The target is a bacterial SDR family NAD(P)-dependent oxidoreductase.

Target sequence: MTYFMPVAKFTENRFKLMIEVQVYAPFHLSQMVIPGMREKGAGWIINVSSHAALHPKLDQAAIGAGGTVYGMCKAALERFTTGLASELYRDNIAVNVIAPGLVATPGVVHHKLINESNKDMATPVEHMAEACLRLSHAPAQELSGRITYANDMMKEFDLTAADLLA

Starting minibinder: SGYKLFARRFKMFGGEIWQIIAVPDDDKGLGEILLEFYKDRKEFEKEFADSYDDDPDITKEEYEEAMEDIEDYEEKIKELEKQQ

Predicted starting complex, target first:
């Protein structure tokens, strides 16, 4: 659930719903899959965050005005990811966050989140898919506990969109 | 290629929430875990949708999205039950 509202107008029920969907559900599925991953000696958990988890400057534009609770949830998800990655490191279970920035998906376009001020931050869908493949393949010793944007991961590992077709 | 990918999507209130789980190809227990998880999420969406008549903050669009999510979860549950 992605609900944008200034804190002063955010209802208690909407806040609890945001926590349930954005924080608890990822925790719950992660909790459920860990025993099987430990038994197999491998596993990959990728949580999806957002640019909204970044700490805004005090004078930032209106896009952050209603995003405080959403950003809080995504920051919580990022800290959960790094903590769990440390907990599971010796189990060879990789736990990472990918933040697509503003990927031009149907959901992002539908909510009109792409505009002139954030257009250069948008991540092509193919970069998102390539990064997800890497994060779901590499041993935890090589790639775990990361909070990364898809474009940054493409540069770090010298990946191209063509790798998705192979 | 030696592992299975499961991408789950929550589409609620006009947003998408993704989490991706990958396991080795020979993991036979993930299907049961996903079945339990989807049943839990379906129940959550049903409780939200059932509140529509009594909660003035819930919009028609939000109710309709919850009903779509319930249908999607039912489909996923049906597929997983056939694989057992």
């Amino acid at each position: 659930m992605t609900y944008f509202m200034p804190v002063a107008k955010f209802t208690e029920n909407r806040f609890k719903l945001m926590i349930e969907v954005q924080v608890y559900a990822p925790f719950h599925l992660s909790q459920m899959v860990i025993p099987g991953m430990r038994e197999k000696g491998a596993g990959w958990i990728i949580n999806v965050s957002s640019h909204a988890a970044l700490h805004p400057k005090l004078d930032q534009a209106a896009i952050g005005a209603g995003g405080t609770v959403y950003g809080m949830c995504k920051a919580a998800l990022e800290r959960f990811t790094t903590g769990l990655a440390s907990e599971l490191y010796r189990d060879n279970i990789a736990v990472n966050v990918i933040a697509p920035g503003l990927v031009a998906t149907p959901g992002v376009v539908h909510h009109k989140l792409i505009n002139e001020s954030n257009k250069d931050m948008a991540t092509p869908v193919e970069h998102m898919a390539e990064a997800c493949l890497r994060l779901s393949h590499a041993p935890a010793q090589e790639l775990s506990g990361r909070i990364t944007y898809a474009n940054d991961m493409m540069k770090e590992f010298d990946l191209t969109a063509a790798d998705l077709l192979a | 290629s030696g592992y299975k990918l499961f991408a789950r999507r929550f589409k609620m209130f006009g947003g998408e929430i993704w989490q991706i789980i990958a396991v080795p190809d020979d993991d036979k227990g993930l299907g049961e875990i996903l079945l339990e998880f989807y049943k839990d999420r379906k129940e959550f969406e049903k409780e939200f949708a059932d509140s529509y008549d009594d909660d003035p903050d819930i919009t028609k669009e939000e109710y309709e999205e919850a009903m779509e999510d319930i249908e999607d979860y039912e489909e996923k549950i049906k597929e997983l039950e056939k694989q057992q």

All structures and outcomes here are computed predictions, and none has been tested in the lab.

Problem: The starting design is our first reference. Its A22, on the second strand, pairs backbones with target W44 and touches S136, while R41, on the first helix, forms a salt bridge with target E20. What do A22L and R41A do?

Solution: Predicted affinity decreases sharply. The variant cannot be placed reliably on the target, so there are no new contacts to show which substitution is responsible.

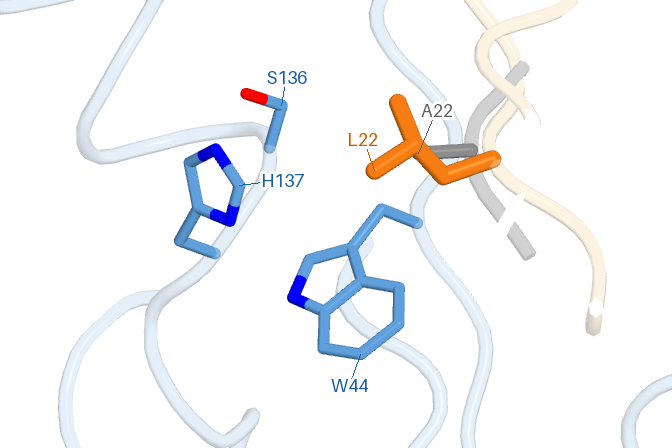
A22L beside target W44, S136 and H137, with the old side chain in gray, the new one in orange and target residues in blue. Each close-up shows one of several predicted models, with close polar atoms joined by dashes; the text goes by what most predictions agree on, which may be fewer bonds.

Problem: Binder loop residue D27 rests against target K40, and F44, on the first helix, covers target L17, E20 and V21. How does a variant with D27F and F44R fare?

Solution: It is predicted to bind more tightly and becomes the reference. F27 lies against target G36 and M37, while R44 forms a salt bridge with target E20 and touches Y24. A ring on a nonpolar patch and a positive charge beside an acid are both plausible gains, though their shares cannot be separated.

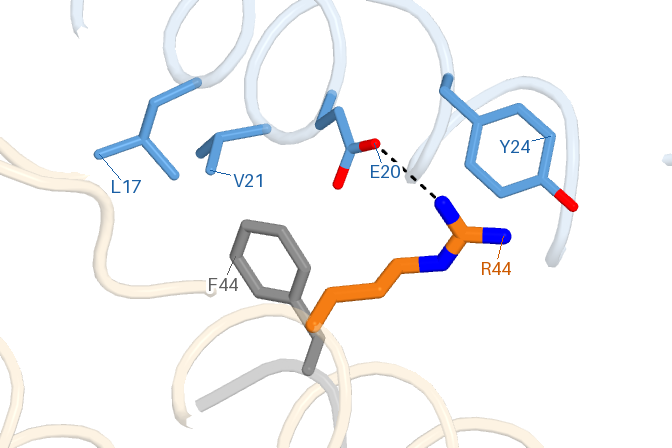
F44R with target L17, E20, V21 and Y24.

Problem: Binder F27 now covers target G36 and M37, and F37, on the first helix, meets target A25 and L29. What if F27V and F37M replace both rings?

Solution: The variant is predicted to bind much more weakly, with no dependable binding position. Both replacements are hydrophobic, which suggests that size or shape matters at one or both sites.

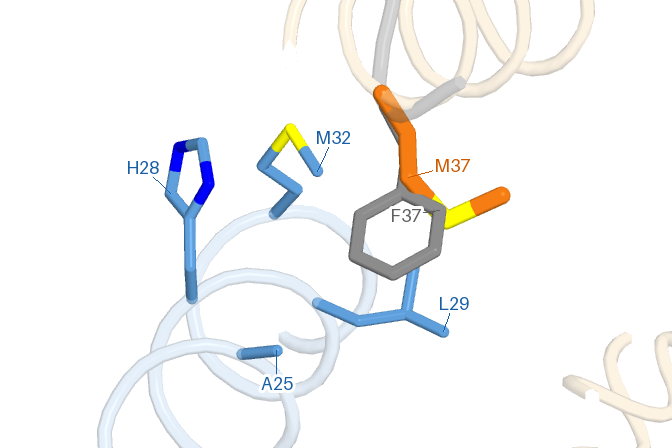
F37M with target A25, H28, L29 and M32.

Problem: On the binder's second strand, Q19 hydrogen-bonds to target S30, N47 and the backbone of P26. On its first helix, E36 touches target M32. What follows from Q19I and E36P?

Solution: Predicted affinity decreases. I19 trades the hydrogen bonds for contact with target L29, P36 still touches target M32, and binder W18 loses its backbone bond to target V48. Proline may strain the helix, or the branched isoleucine may disturb the strand.

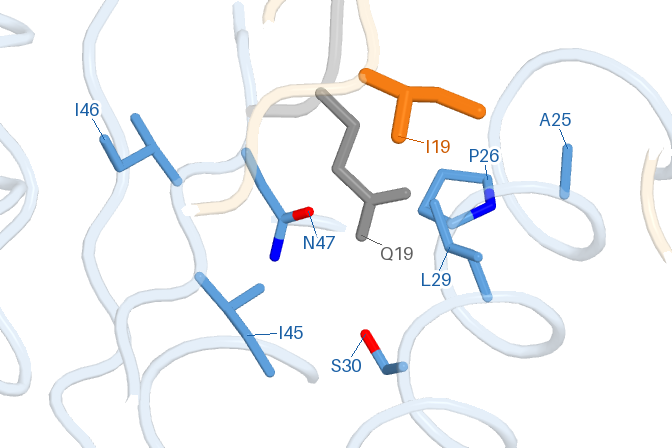
Q19I among target P26, L29, S30 and N47.

Problem: Binder F37 sits against target A25 and L29, and R44 pairs with target E20. What happens with F37I and R44V?

Solution: This variant is predicted to bind more weakly. I37 touches target H28, L29 and M32, and V44 meets target E20 without a salt bridge. Both new side chains branch close to the backbone, which helices tend to dislike, and losing the ring may also cost something.

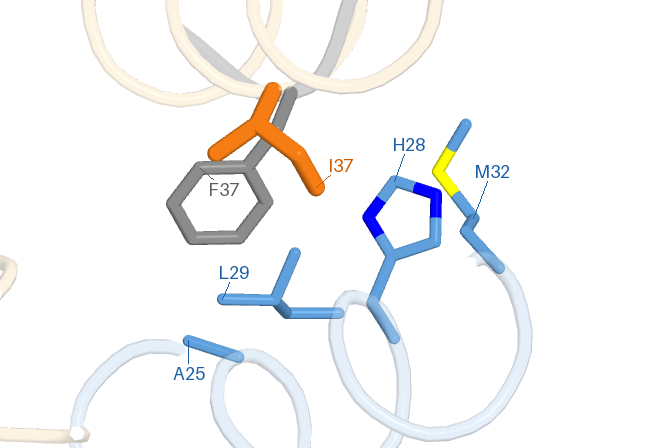
F37I with target A25, H28, L29 and M32.

Problem: Binder loop residue F13 touches target M1 and Y3, and I33, on the first helix, lies against target M32 and V33. Where do F13L and I33A lead?

Solution: They lead to a decrease in predicted affinity. L13 shifts to target L17, and A33 reaches only target M32. The smaller side chains probably cover less nonpolar surface.

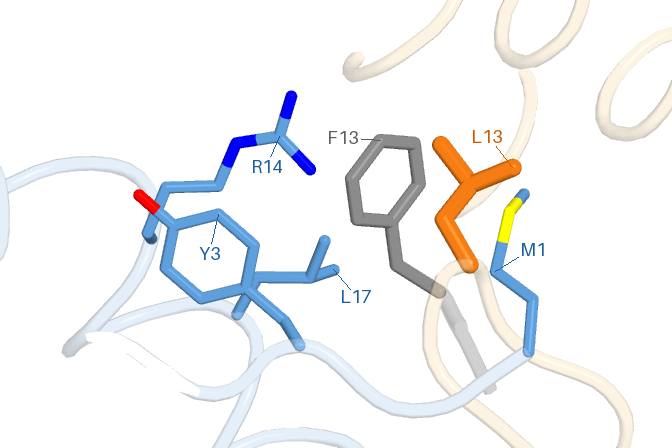
F13L with target M1, Y3, R14 and L17.

Problem: Binder I20, on the second strand, pairs backbones with target I46 and touches C132. Binder I33 contacts target M32 and V33. What is the effect of I20L and I33F?

Solution: Predicted affinity decreases steeply, and no reliable complex emerges. Since both positions stay hydrophobic, a mismatch of shape is a reasonable guess.

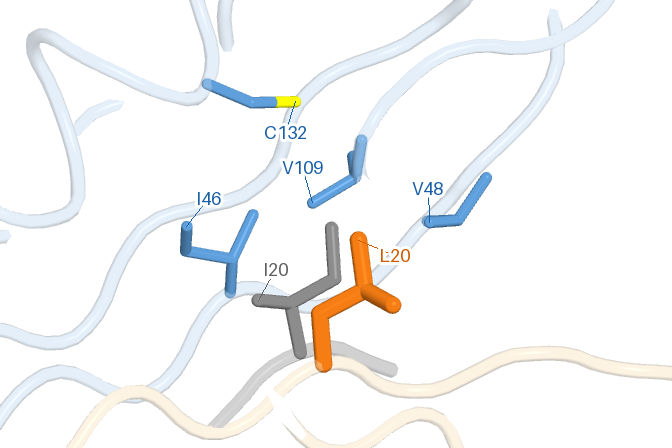
I20L with target I46, V48, V109 and C132.

Problem: Binder A22 sits by target W44 and S136, and I33 by target M32 and V33. What if A22L is combined with I33K?

Solution: The variant is predicted to bind far more weakly. L22 keeps alanine's contacts, but K33 loses target V33, and binder D26 loses its backbone bond to target K40. Lysine's charge probably suits this nonpolar patch poorly, and leucine's bulk may displace the nearby loop.

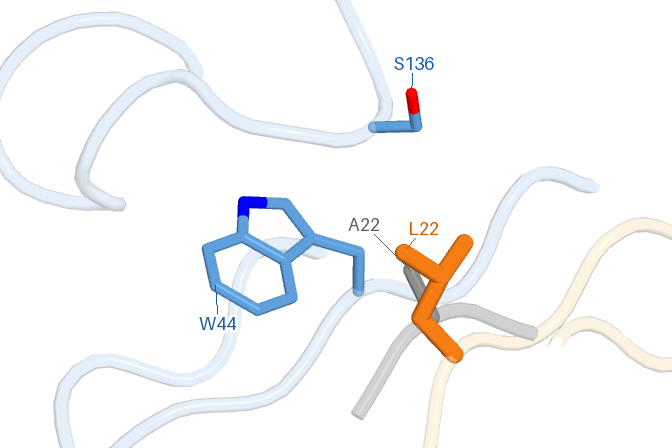
A22L with target W44 and S136.

Problem: Binder loop residue F10 has no steady partner on the target, while V23, on the second strand, touches target M37. How do F10M and V23I compare with the reference?

Solution: The pair is predicted to bind more weakly. M10 also lacks a steady partner and I23 still touches target M37, so the contacts do not explain the drop.

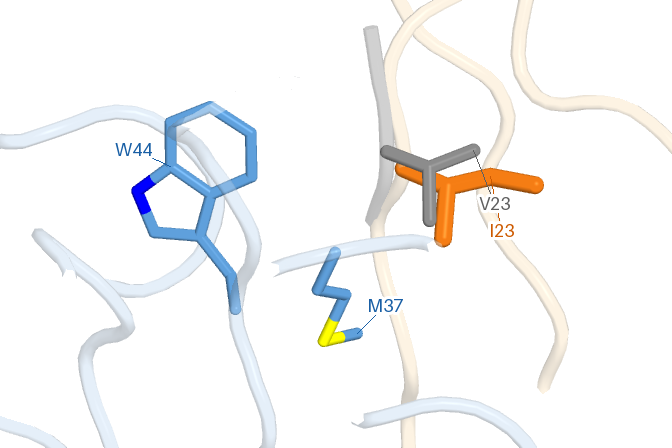
V23I with target M37 and W44.

Problem: Binder loop residue I17 contacts target Q22 and P26, and F37 covers target A25 and L29. What do I17M and F37K bring?

Solution: They bring a large decrease in predicted affinity. M17 adds contact with target V21. K37 hydrogen-bonds to target H28 and touches M32, but leaves A25 and L29. That polar bond probably cannot make up for the ring's hydrophobic contacts.

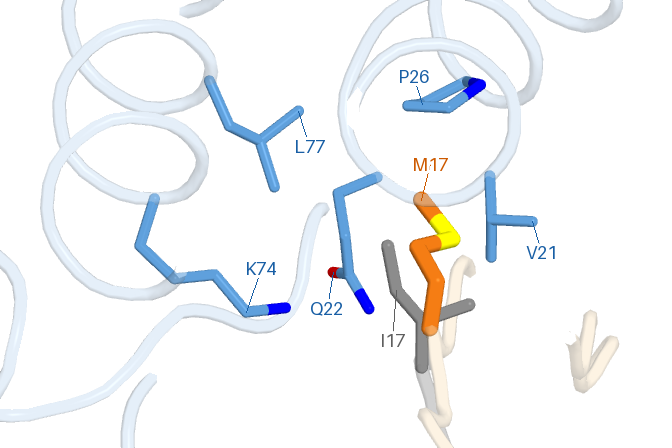
I17M with target V21, Q22, P26, K74 and L77.

Problem: Binder V23 meets target M37, close to where I33 meets target M32 and V33. What happens with V23M and I33K?

Solution: This variant is predicted to bind much more weakly. M23 adds target V33, but K33 loses it, and binder F27 comes off target M37. Lysine in a hydrophobic cluster is again a suspect, though it is not tested alone.

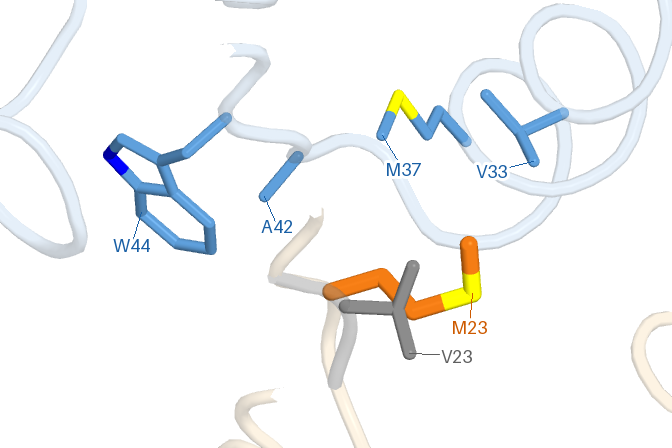
V23M with target V33, M37, A42 and W44.

Problem: Binder W18, on the second strand, both pairs backbones with target V48 and leans against it. Binder F10 has no steady contact. How do F10P and W18V fare?

Solution: Predicted affinity increases, and this variant becomes the reference. V18 keeps just the backbone bond, P10 has no steady partner, and binder F13 gains target Q22. The large tryptophan appears unnecessary. Valine favors strands and proline stiffens loops, so the gain may come from the binder's own shape.

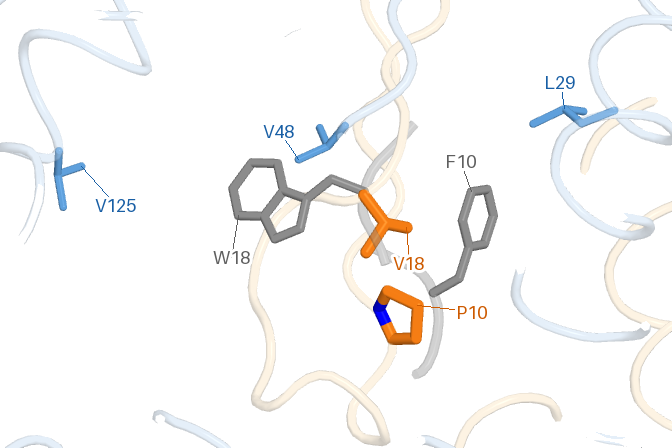
W18V and F10P with target L29, V48 and V125.

Problem: Binder V18 holds the backbone bond to target V48, while D69, on the second helix, makes no steady contact. What do V18P and D69N change?

Solution: Predicted affinity is about the same, so the reference stays. The binder shifts, with P18 keeping a backbone bond to target V48 and touching Q22, P26 and L77, while N69 grazes target M1. Losses elsewhere, including the salt bridge from binder R41 to target E20, may offset the new contacts.

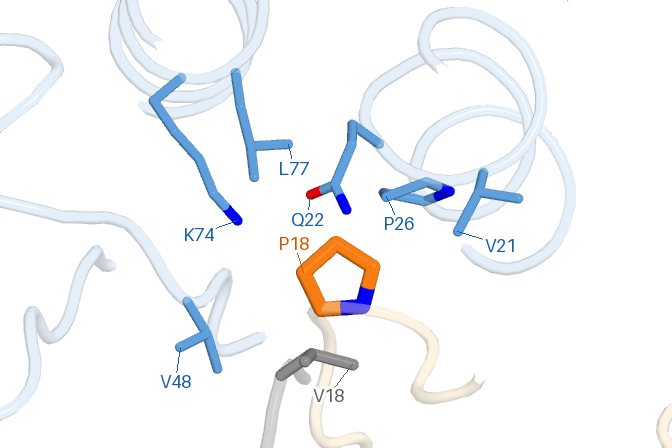
V18P among target Q22, P26, V48 and L77.

Problem: One helical turn apart, binder I33 and F37 together cover target A25, L29, M32 and V33. What is the result of I33K with F37L?

Solution: Predicted affinity decreases greatly. K33 still reaches target M32 and V33, while L37 touches target H28 and L29 but loses A25 and M32. A charge and a smaller side chain likely make a poorer match for this nonpolar surface.

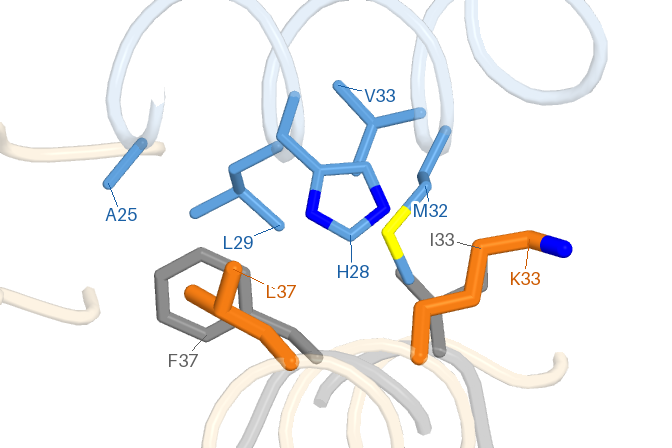
F37L and I33K with target A25, H28, L29, M32 and V33.

Problem: Binder R41 forms a salt bridge with target E20 and touches A25. On the same helix, E45 only brushes target L17 and V21. What about R41M and E45L?

Solution: The variant is predicted to bind about as tightly as the reference and is not carried forward. M41 lies against target Y24 and A25, and L45 remains at the fringe. Nonpolar contact may compensate for the lost salt bridge.

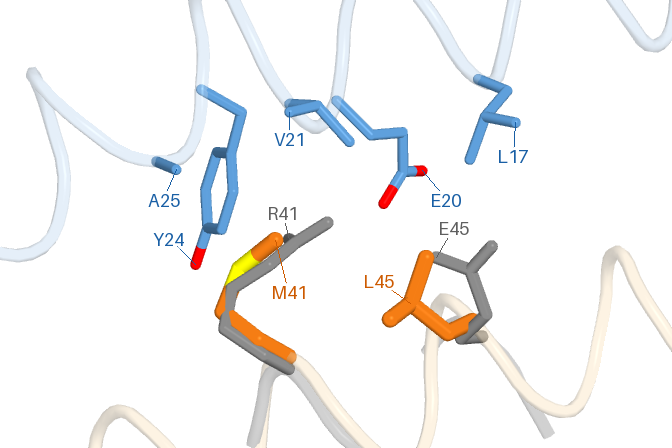
R41M and E45L with target L17, E20, V21, Y24 and A25.

Problem: Binder A7, on the first strand, has no steady contact, and Q19 hydrogen-bonds to target P26, S30 and N47. What comes of A7I and Q19L?

Solution: The variant is predicted to bind more tightly and becomes the reference. I7 reaches target L29, and L19 sits against target P26 and L29. Hydrophobic contact around L29 seems to outweigh the lost hydrogen bonds, although neither substitution can take sole credit.

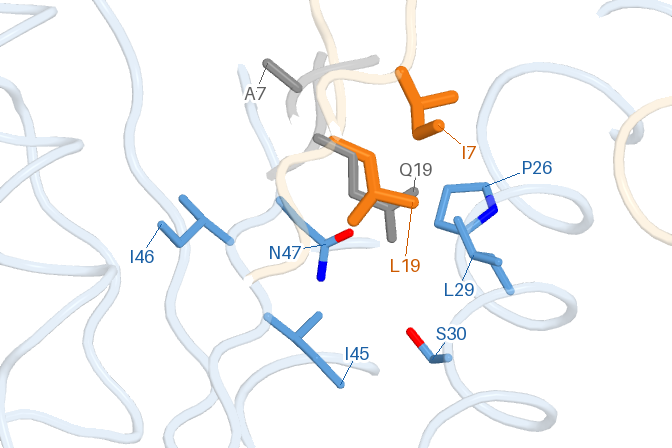
Q19L and A7I among target P26, L29, S30 and N47.

Problem: Binder L19 touches target P26 and L29, and R44 forms a salt bridge with target E20. How do L19M and R44D play out?

Solution: Predicted affinity is essentially unchanged, and the reference stands. M19 keeps leucine's contacts. D44 puts a negative charge beside target E20, while binder D40 gains a hydrogen bond to target H28. This salt bridge, too, appears dispensable.

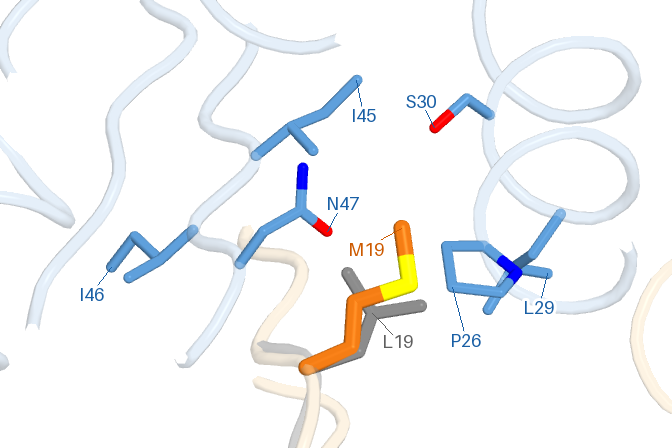
L19M among target P26, L29, S30 and N47.

Problem: Binder P24, just past the second strand, touches target K40 and A42, while R41 bonds to target E20 and touches A25. What do P24E and R41Y do?

Solution: The variant is predicted to bind far more weakly. E24 moves to target W44, Y41 keeps only target A25, and binder D26 loses its bond to target K40. Since the R41M variant tolerates losing the salt bridge, a loosened loop or tyrosine's bulk is the likelier cause.

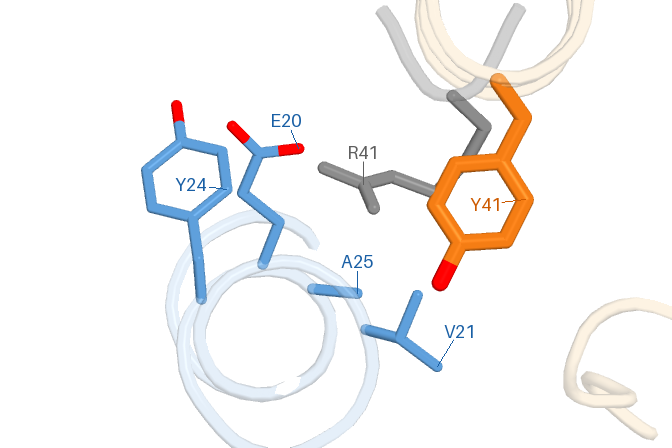
R41Y with target E20, V21, Y24 and A25.

The best design overall carries A7I, F10P, W18V, Q19L, D27F and F44R. It forms a confidently modelled interface and is predicted to bind much more tightly than the start.

Final sequence: SGYKLFIRRPKMFGGEIVLIIAVPDDFKGLGEILLEFYKDRKEREKEFADSYDDDPDITKEEYEEAMEDIEDYEEKIKELEKQQ

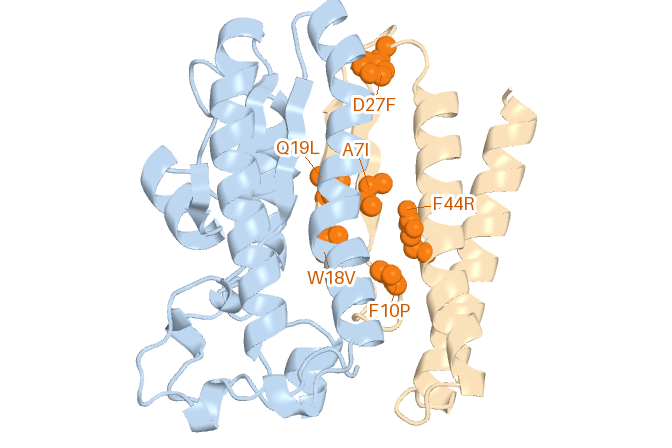
The final complex, with the target in pale blue, the binder in pale orange and side chains that differ from the start as orange spheres.

Against this target, the predictions favor a binder strand whose positions 18, 20 and 22 pair backbones with target V48, I46 and W44. Valine suffices at 18, and isoleucine at 20 and alanine at 22 look best left alone. They also favor hydrophobic cover along the target helix from A25 to M37, supplied by binder I7, L19, I21, V23 and I33 and the rings of F27 and F37. Near target E20, binder positions 41 and 44 suit arginine, but either salt bridge can be given up in some combinations.

Because substitutions come in pairs, the warnings are inferences. Every variant that puts lysine at binder position 33, or replaces F37, has lower predicted affinity. Leucine at 22, proline within the first helix and the loss of P24 are also worth avoiding in the binder.